# Mutating a nanobody against a ubiquitin-like domain-containing protein

The target is a ubiquitin-like domain-containing protein from Saliceae.

Target sequence: MQVKISFNDKELEVEVEENATVLGLKQRLHDKFSLQPLAQELEFDGFILQNHGKTLRSYHIGNNAKIVLRELFGISIHVVKQDKDGEPPHNFKIGRNIKKNKINSP

Starting nanobody, numbered sequentially along the chain: QVQLQESGGGLVQPGGSLRLSCIASGRTLSTFDVGWFRQVPGKERTFVSGIFYDIDTAYYVNSVKGRFTISRDRAKNTVYLQMNSLKPEDTAVYYCAAVNLRLGEVYWGQGTQVTVSS

This is the structural model for those sequences.
Amino acid sequence: MQVKISFNDKELEVEVEENATVLGLKQRLHDKFSLQPLAQELEFDGFILQNHGKTLRSYHIGNNAKIVLRELFGISIHVVKQDKDGEPPHNFKIGRNIKKNKINSP
Amino acid sequence: QVQLQESGGGLVQPGGSLRLSCIASGRTLSTFDVGWFRQVPGKERTFVSGIFYDIDTAYYVNSVKGRFTISRDRAKNTVYLQMNSLKPEDTAVYYCAAVNLRLGEVYWGQGTQVTVSS
């Protein structure tokens, strides 16, 4: 099946197996965007795909589903204040502009 | 709140080994993905290795594959980075980060210096 990945205002179609896991999708996206799976946030229909061992089907992700990809580190998620030399990293909350309730049942 | 503390850095000769530890307090890491990052002065932090909360699959940047091993001890609430065959290019401050995707939280440690020099 194919899914539509939205990343940085671009949309790409990505082919995955029908029984693909969340991790399997993140691995495929690593091949396309050079983004390590740990740095990927995937969102479908207001749900964050946190469980990497679960199948896309268990999240009700089917053919032509729209999935949002966000990079967790080094994008404008509340600026780690301008890359100043010698400063330690700061804790932050991930900035999510989601219109739907992200705690909906799976 | 989660507090992360790195340890195990130091000065080592090329070809040597170090083992970094990332110990968490406040909450368990059982719901957190954990990664190691490193930073050279004047450059951005870069990904080194990571491990997911719900599976023990490990990820590595290509330059450390076969030399570094990430592991987790859930009973000690600790993530390790075993660094073998160290090179001068591995010299950096190493940070651990913990990500809770459900809560949208990212926590960082204070960093530990690794210096590889003859």

All structures and effects here are computed rather than measured, with each outcome reflecting how a model rates the predicted interface.

## Step 1

The nanobody receives p.Thr31His, p.Val34Tyr, p.Ile55Met and p.Gly104Asp. Its Thr31 has no stable partner, Val34 grazes target Leu38, Ile55 rests against target Leu23 and His52, and Gly104 shares a backbone hydrogen bond with target Ile94.

With these mutations, binding is expected to fall sharply relative to the start, which remains the working design. No reliable complex emerges. Replacing a flexible glycine could strain CDR3, but any of the four changes might be responsible.

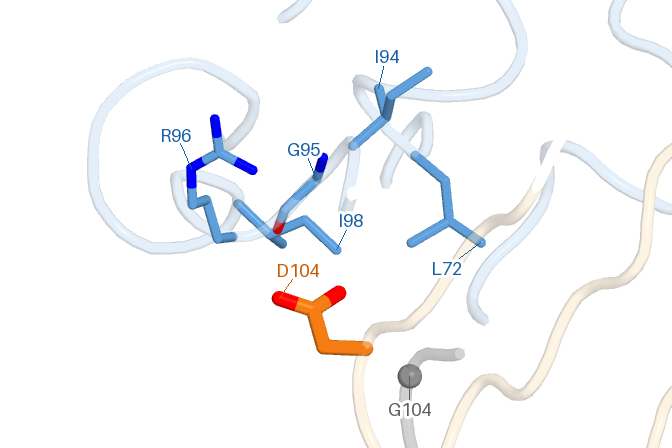
The p.Gly104Asp site near target Ile94 and Arg96, with the old residue gray, the new one orange and target residues blue. Here and below, any dashes link polar atoms that lie close in one sampled model; the discussion ignores those that don't recur across predictions.

## Step 2

Next come p.Gly50His and p.Tyr59Phe in CDR2. Gly50 scarcely reaches target Leu38, while Tyr59 lies against target Leu23, Gln27 and Pro37 and hydrogen-bonds to Gln27.

In predicted binding, the comparison is a tie, and neither mutation is kept. His50 contacts target Pro37 and Leu38 and bonds to the Leu38 backbone. Phe59 retains the ring's packing but lacks the hydroxyl for Gln27, and binder Asp33, Phe47 and Thr57 each lose a contact. Gains and losses may cancel.

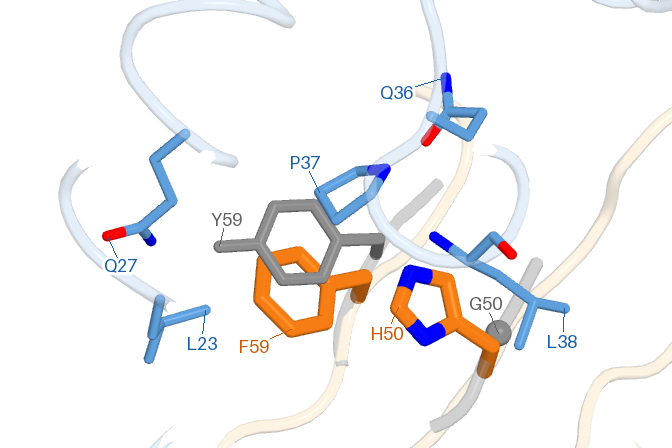
The p.Tyr59Phe and p.Gly50His sites with target Leu23, Gln27, Pro37 and Leu38.

## Step 3

The single mutation p.Leu101Asp alters a CDR3 residue that nestles against target Glu41, Gln50 and Leu72 and bonds through its backbone to target Arg96.

The predicted effect is much weaker binding, so leucine stays. The variant cannot be placed with confidence. Aspartate removes hydrophobic surface and would put a negative charge beside target Glu41, both plausible penalties.

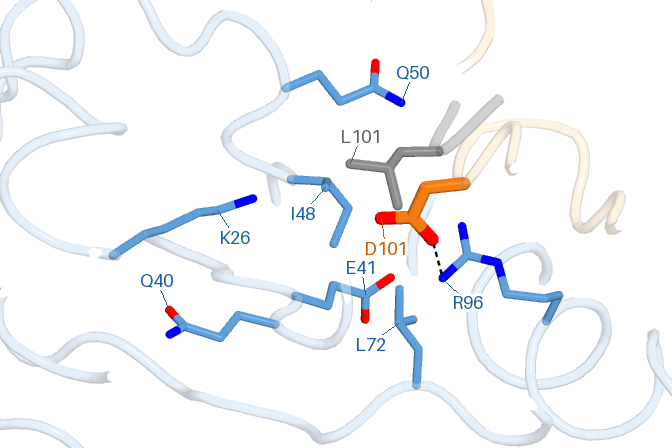
The p.Leu101Asp site with target Glu41, Gln50, Leu72 and Arg96.

## Step 4

Here p.Phe52Tyr adds a hydroxyl to the CDR2 ring seated among target Leu23, Pro37, Leu38 and His52.

Computationally, this binder compares very unfavorably with the working design and is dropped. It has no dependable binding orientation. The largely nonpolar patch probably accommodates an extra polar atom poorly.

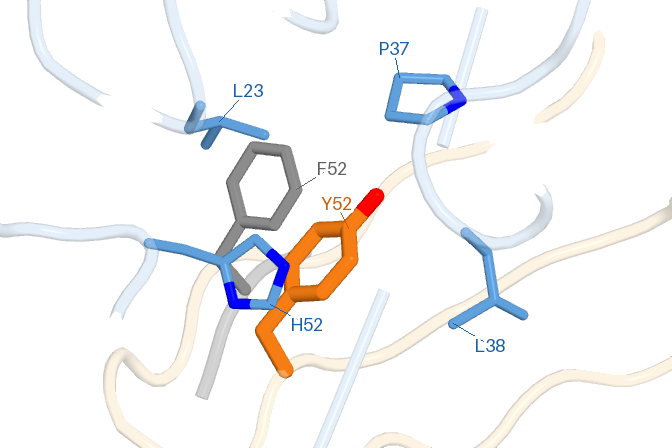
The p.Phe52Tyr site among target Leu23, Pro37, Leu38 and His52.

## Step 5

This step pairs p.Tyr59Phe with p.Val106Lys. Binder Tyr59 still meets target Leu23, Gln27 and Pro37. Val106, in CDR3, contacts target Phe73, Phe92 and Ile94 and pairs backbones with Phe92.

Binding is expected to increase, and the variant becomes the working design. The nanobody repositions: Lys106 hydrogen-bonds to the target Leu72 backbone, and Phe59 keeps Leu23 and Pro37. Binder Phe37, Glu44 and Ala97 gain target Ile75, Ser76 and Phe73 respectively, while some contacts with target Pro89 and Asn91 disappear. The new seating may explain the gain, although neither mutation is tested alone.

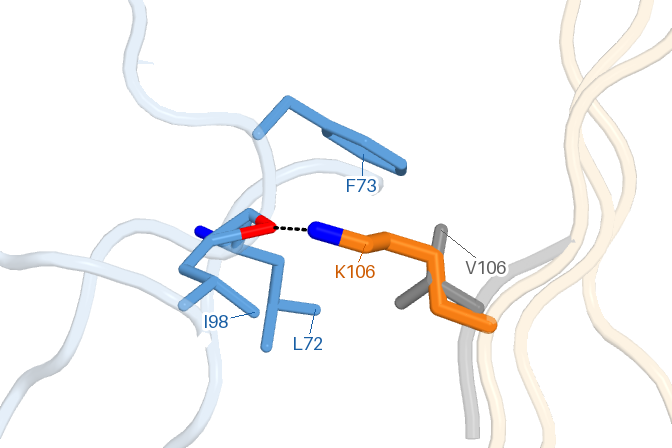
The p.Val106Lys site near target Leu72 and Phe73, with the old binder superposed on the new pose.

## Step 6

The mutation p.Leu101Ala trims the binder leucine that now lies against target Glu41 and Gln50.

The working design holds a large advantage in predicted binding and is retained. In a shifted pose, Ala101 only brushes target Ile48 and Gln50, and extra contacts from binder Tyr53 do not compensate. Since alanine adds no charge, this suggests that leucine's nonpolar bulk itself matters.

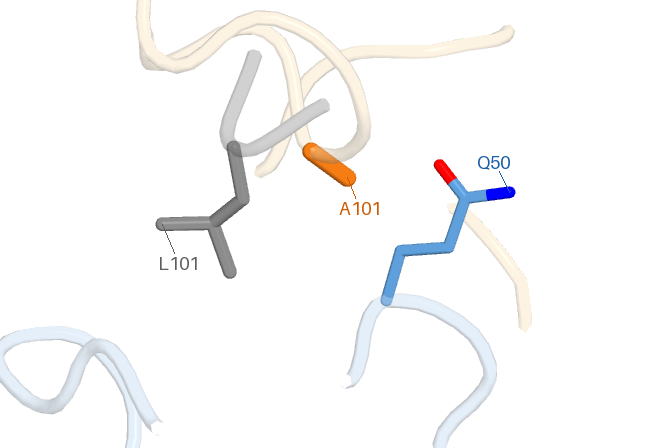
The p.Leu101Ala site beside target Gln50, with the old binder superposed on the new pose.

## Step 7

The binder now takes p.Ser30Asp, p.Ile55Gly, p.Phe59Tyr and p.Lys106Tyr. Ser30 has no regular partner, Ile55 touches target Leu23 and His52, Phe59 touches target Leu23 and Pro37, and Lys106 bonds to the target Leu72 backbone.

The modelled effect is far weaker binding, and the set is discarded. The pose moves, with Asp30 and Gly55 making no lasting contact. Tyr59 meets Pro37 and bonds to the target Leu38 backbone, while Tyr106 trades the hydrogen bond for packing against target Leu72, Phe73 and Ile94. Binder Phe52 loses Pro37, so a loosened CDR2 may contribute.

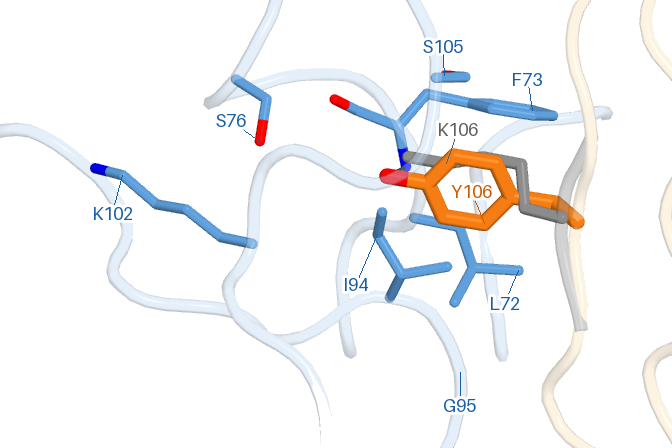
The p.Lys106Tyr site near target Leu72, Phe73 and Ile94, with the old binder superposed on the new pose.

## Step 8

This variant combines p.Phe52Leu, p.Phe59Tyr, p.Leu101Val and p.Arg102Gly. On the target, the binder's Phe52 covers Leu23, Pro37, Leu38 and His52, its Phe59 meets Leu23 and Pro37, its Leu101 meets Glu41 and Gln50, and its Arg102 meets Gln50.

In the computation it binds much less favorably and is set aside. Leu52 loses Pro37 and Leu38, Tyr59 keeps only Pro37, Val101 exchanges Gln50 for target Ile48 and Leu72, and Gly102 hardly makes contact. Shrinking two sensitive residues, Phe52 and Leu101, is a likely cause.

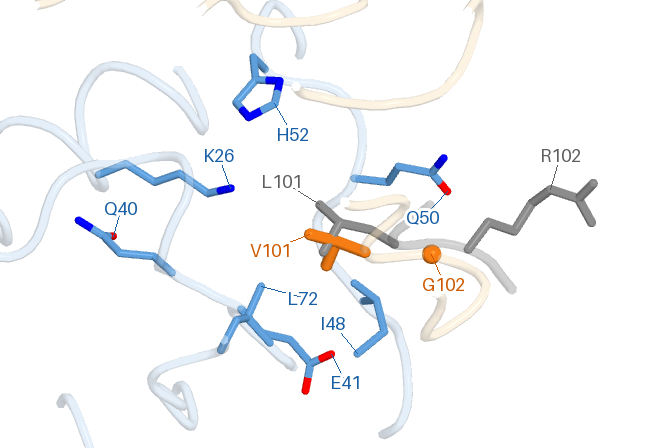
The p.Leu101Val and p.Arg102Gly sites with target Glu41, Ile48, Gln50 and Leu72.

## Step 9

Here p.Asp33Ser accompanies p.Phe52Tyr. Asp33, in CDR1, leans on target Leu38, part of the patch beneath binder Phe52.

Binding is expected to decrease steeply, and the working design stands. The pose shifts, with Ser33 only skimming Leu38. Tyr52 adds target Lys26 and a bond to the target Pro37 backbone, but binder Tyr53 loses its bond to target Asn51, and binder Leu101 leaves target Glu41. Satisfying the hydroxyl may come at the expense of the surrounding fit.

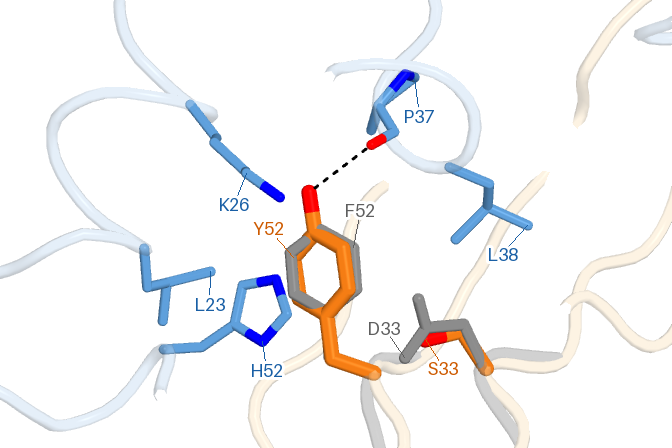
The p.Phe52Tyr and p.Asp33Ser sites near target Lys26, Pro37 and Leu38, with the old binder superposed on the new pose.

## Step 10

The mutation p.Ala58Thr changes a CDR2 residue with no persistent target contact.

Predicted binding favors the variant, which becomes the working design. Thr58 does not engage the target either. Binder Tyr53, however, gains a bond to the target Gln50 backbone and packing against target His52, while binder Glu44 loses its bond to target Ser76. The β-branched threonine may steady CDR2, though the contacts do not establish this.

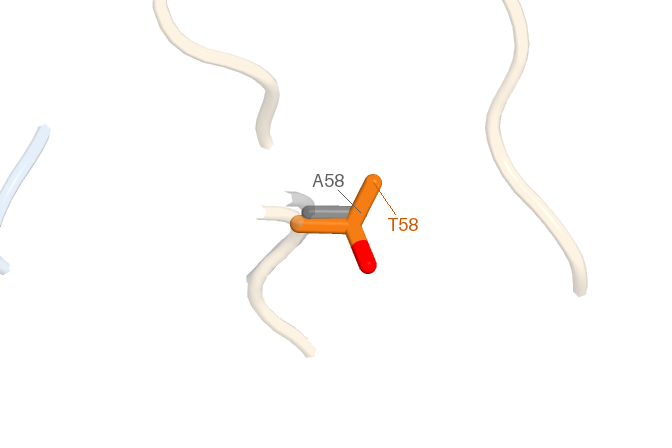
The p.Ala58Thr site, with no target residue close enough to draw.

## Step 11

The next set is p.Asp33Asn, p.Gly35Arg, p.Phe59Met and p.Ala97Leu. Binder Asp33 contacts target Leu38, which Gly35 just grazes. Phe59 lies on target Leu23 and Pro37, and Ala97 on target Phe73.

The predicted result is much weaker binding, so none is kept. No trustworthy pose is found. Arginine and leucine may overcrowd sites that held tiny residues, but their effects cannot be separated from the others.

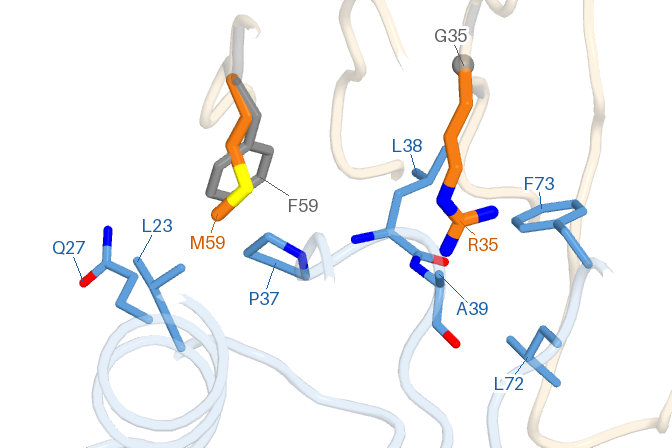
The p.Phe59Met and p.Gly35Arg sites near target Leu23, Pro37, Leu38 and Phe73, with the variant superposed on the earlier pose.

## Step 12

CDR3 receives p.Arg102Ala and p.Tyr107Leu. Arg102 rests against target Gln50, and Tyr107 now has no consistent partner.

Computationally, this binder performs comparably to the working design, which is left unchanged. Ala102 makes only glancing contact with Gln50, and Leu107 remains unengaged. Neither large side chain seems essential.

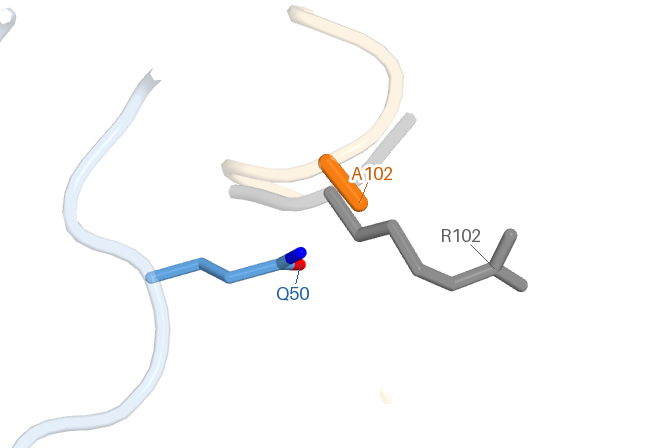
The p.Arg102Ala site beside target Gln50.

## Step 13

With p.Ile51Trp, the change falls on a CDR2 residue that only just reaches target Leu38.

Binding is expected to drop greatly, so isoleucine stays. Trp51 finds no stable partner, binder Asp33 loses Leu38, and binder Tyr53 loses its hydrogen bonds to target Gln50 and Asn51. The bulky indole probably distorts CDR2 from within the nanobody.

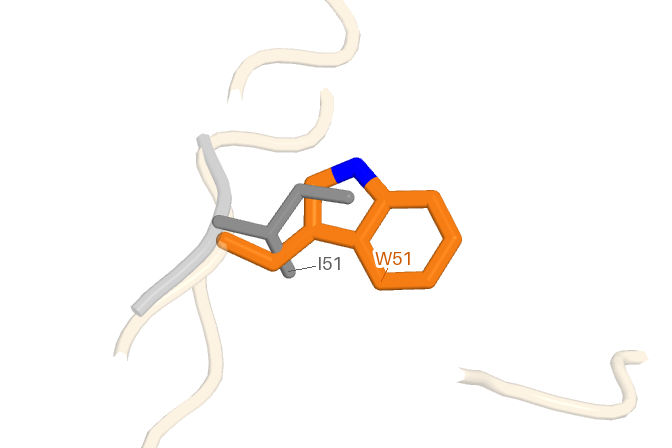
The p.Ile51Trp site, with no target residue near enough to show.

## Step 14

This step joins p.Val34Ile and p.Ile55Ser. Binder Val34 brushes target Leu38, and Ile55 spans target Leu23 and His52.

The advantage in predicted binding goes to the working design, which is kept. Ile34 behaves much as valine does, but Ser55 holds neither of isoleucine's partners. Lost nonpolar packing at position 55 is the simplest reading.

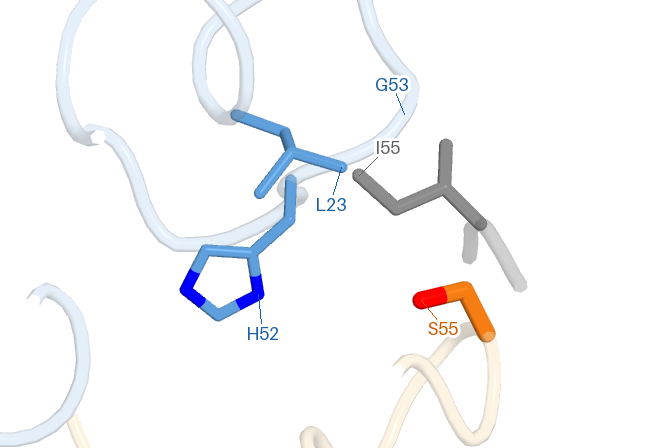
The p.Ile55Ser site with target Leu23, His52 and Gly53.

## Step 15

Now p.Ile55Val and p.Asp56Pro are combined with p.Arg102Ala and p.Tyr107Leu. Binder Ile55 contacts target Leu23 and His52, Arg102 contacts target Gln50, and Asp56 and Tyr107 lack steady partners.

The predicted effect is stronger binding, and all four enter the working design. Val55 keeps His52, the Ala102 backbone hydrogen-bonds to Gln50, and Pro56 and Leu107 remain unengaged. Binder Asp33 eases away from target Leu38. Because the CDR3 pair is neutral in step 12, the gain probably involves the CDR2 pair, perhaps through proline stiffening the loop.

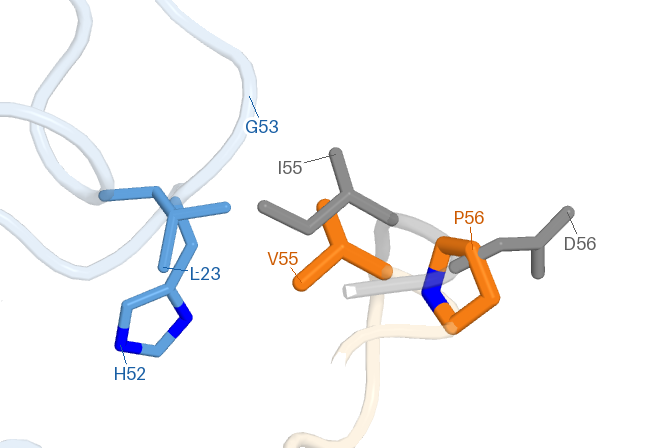
The p.Ile55Val and p.Asp56Pro sites with target Leu23, His52 and Gly53.

## Step 16

The mutations are p.Val55Leu and p.Phe59Tyr. At this point binder Val55 touches target His52, and Phe59 touches target Pro37.

In the model, the variant binds far less favorably and is dropped. Yet both new residues keep those partners and add target Leu23, and Tyr59 hydrogen-bonds to target Gln27. The contacts do not explain the loss.

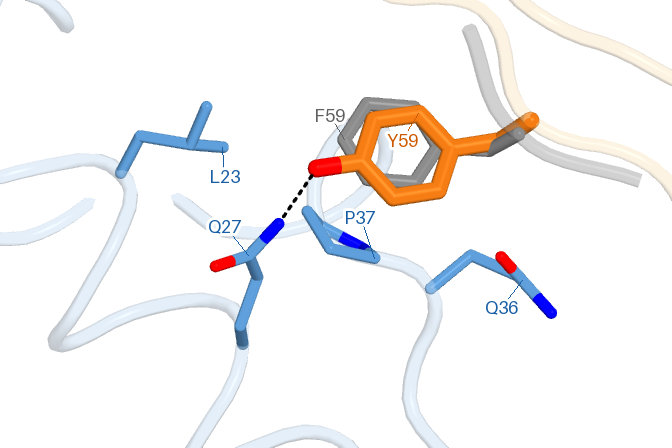
The p.Phe59Tyr site with target Leu23, Gln27 and Pro37.

## Step 17

Here p.Val34Leu comes with p.Lys106Ile. Binder Val34 skims target Leu38, while Lys106 lies along target Leu72 and bonds to its backbone.

Binding is expected to stay about level, and the pair is not adopted. Leu34 remains marginal. In a shifted pose, Ile106 contacts target Leu72 and Phe73, binder Glu44 bonds to the target Ser76 backbone, and binder Asp54 meets target Asn51. These additions may offset the lost lysine bond.

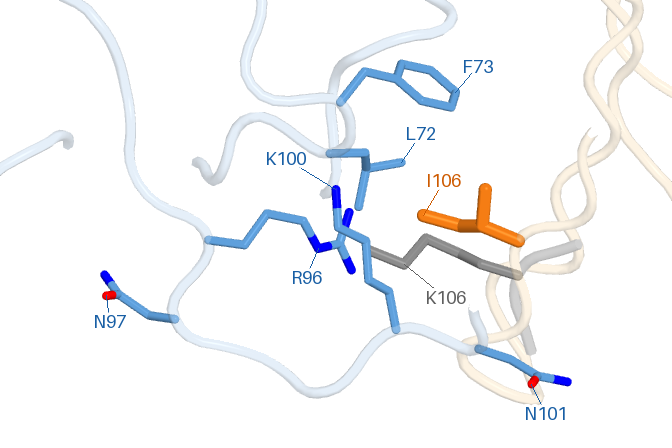
The p.Lys106Ile site near target Leu72 and Phe73.

## Step 18

CDR2 takes p.Gly50Leu and p.Val55Met. Gly50 is at the edge of contact with target Leu38, and Val55 sits against target His52.

The computed effect is a severe weakening of binding, and neither is kept. No convincing complex is predicted. Leucine might crowd position 50, but histidine is accommodated there in step 2, so size alone is an insufficient explanation. Met55 also appears in step 1, again with other changes.

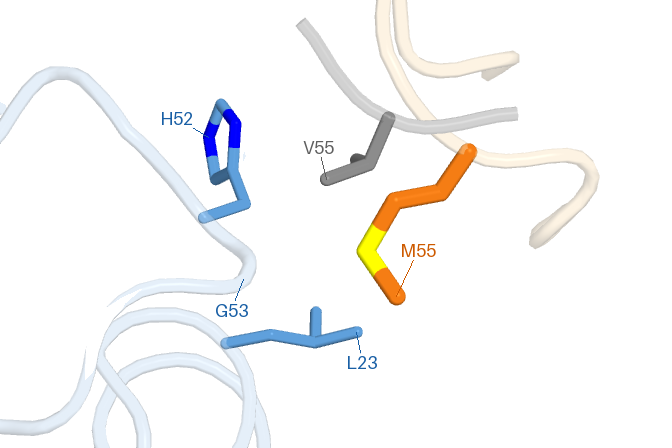
The p.Val55Met site with target Leu23, His52 and Gly53.

## Step 19

This variant carries p.Asp33Asn, p.Asp54Ser, p.Ala97Ile and p.Ala98Trp. Binder Asp33 grazes target Leu38 and His52, while Asp54 packs against His52 and bonds to its backbone and side chain. Binder Ala97 contacts target Phe73, which Ala98 scarcely reaches.

Computationally, it binds less favorably than the working design and is discarded. Asn33 and Ile97 preserve their contacts, Ser54 keeps both bonds while packing against target Asn51 instead, and Trp98 has no stable partner. Binder Phe37, Tyr53 and Thr57 lose packing on target Leu38, His52 and Leu23 respectively, possibly because added CDR3 bulk disturbs the fit.

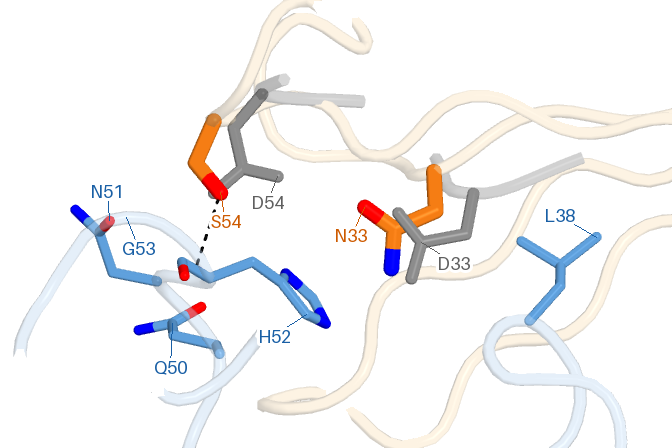
The p.Asp54Ser and p.Asp33Asn sites with target Leu38, Asn51 and His52.

## The final design

The best design comes from step 15 and is predicted to bind far better than the start, with a confidently modelled interface. It carries p.Ile55Val, p.Asp56Pro, p.Ala58Thr, p.Tyr59Phe, p.Arg102Ala, p.Val106Lys and p.Tyr107Leu.

Final sequence: QVQLQESGGGLVQPGGSLRLSCIASGRTLSTFDVGWFRQVPGKERTFVSGIFYDVPTTFYVNSVKGRFTISRDRAKNTVYLQMNSLKPEDTAVYYCAAVNLALGEKLWGQGTQVTVSS

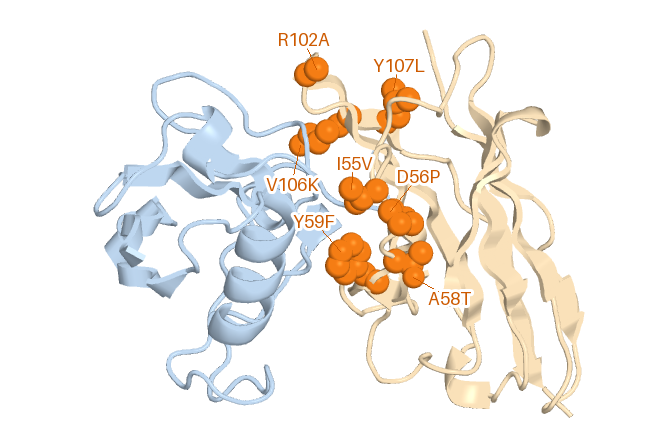
The final complex, with the target pale blue, the binder pale orange and side chains that differ from the start as orange spheres.

## What this target wants

The predictions favor nonpolar cover for target Leu23, Pro37 and Leu38, centered on binder Phe52 and flanked by Phe37, Phe47, Thr57 and Phe59. Alongside, binder Tyr53 and Asp54 supply hydrogen bonds to the target loop from Gln50 to His52. Valine or isoleucine appears to suit binder position 55, and Thr58, perhaps with Pro56, helps without direct contact.

In CDR3, the predictions favor leucine at 101 against target Glu41 and Gln50, whereas 102 can be small. Binder Phe37, Ala97, Val99 and Trp108 surround target Phe73. Binder Lys106 bonds to the target Leu72 backbone, though a variant with isoleucine there does about as well. The framework adds a salt bridge from Glu44 to target Lys93.

The clearest things to avoid are tyrosine at binder position 52, aspartate or alanine at 101, and tryptophan at 51. Restoring Tyr59, placing methionine, glycine or serine at 55, and enlarging Ala97 also accompany predicted losses, although each is tested only in combination. Extra local contacts do not by themselves assure stronger predicted binding.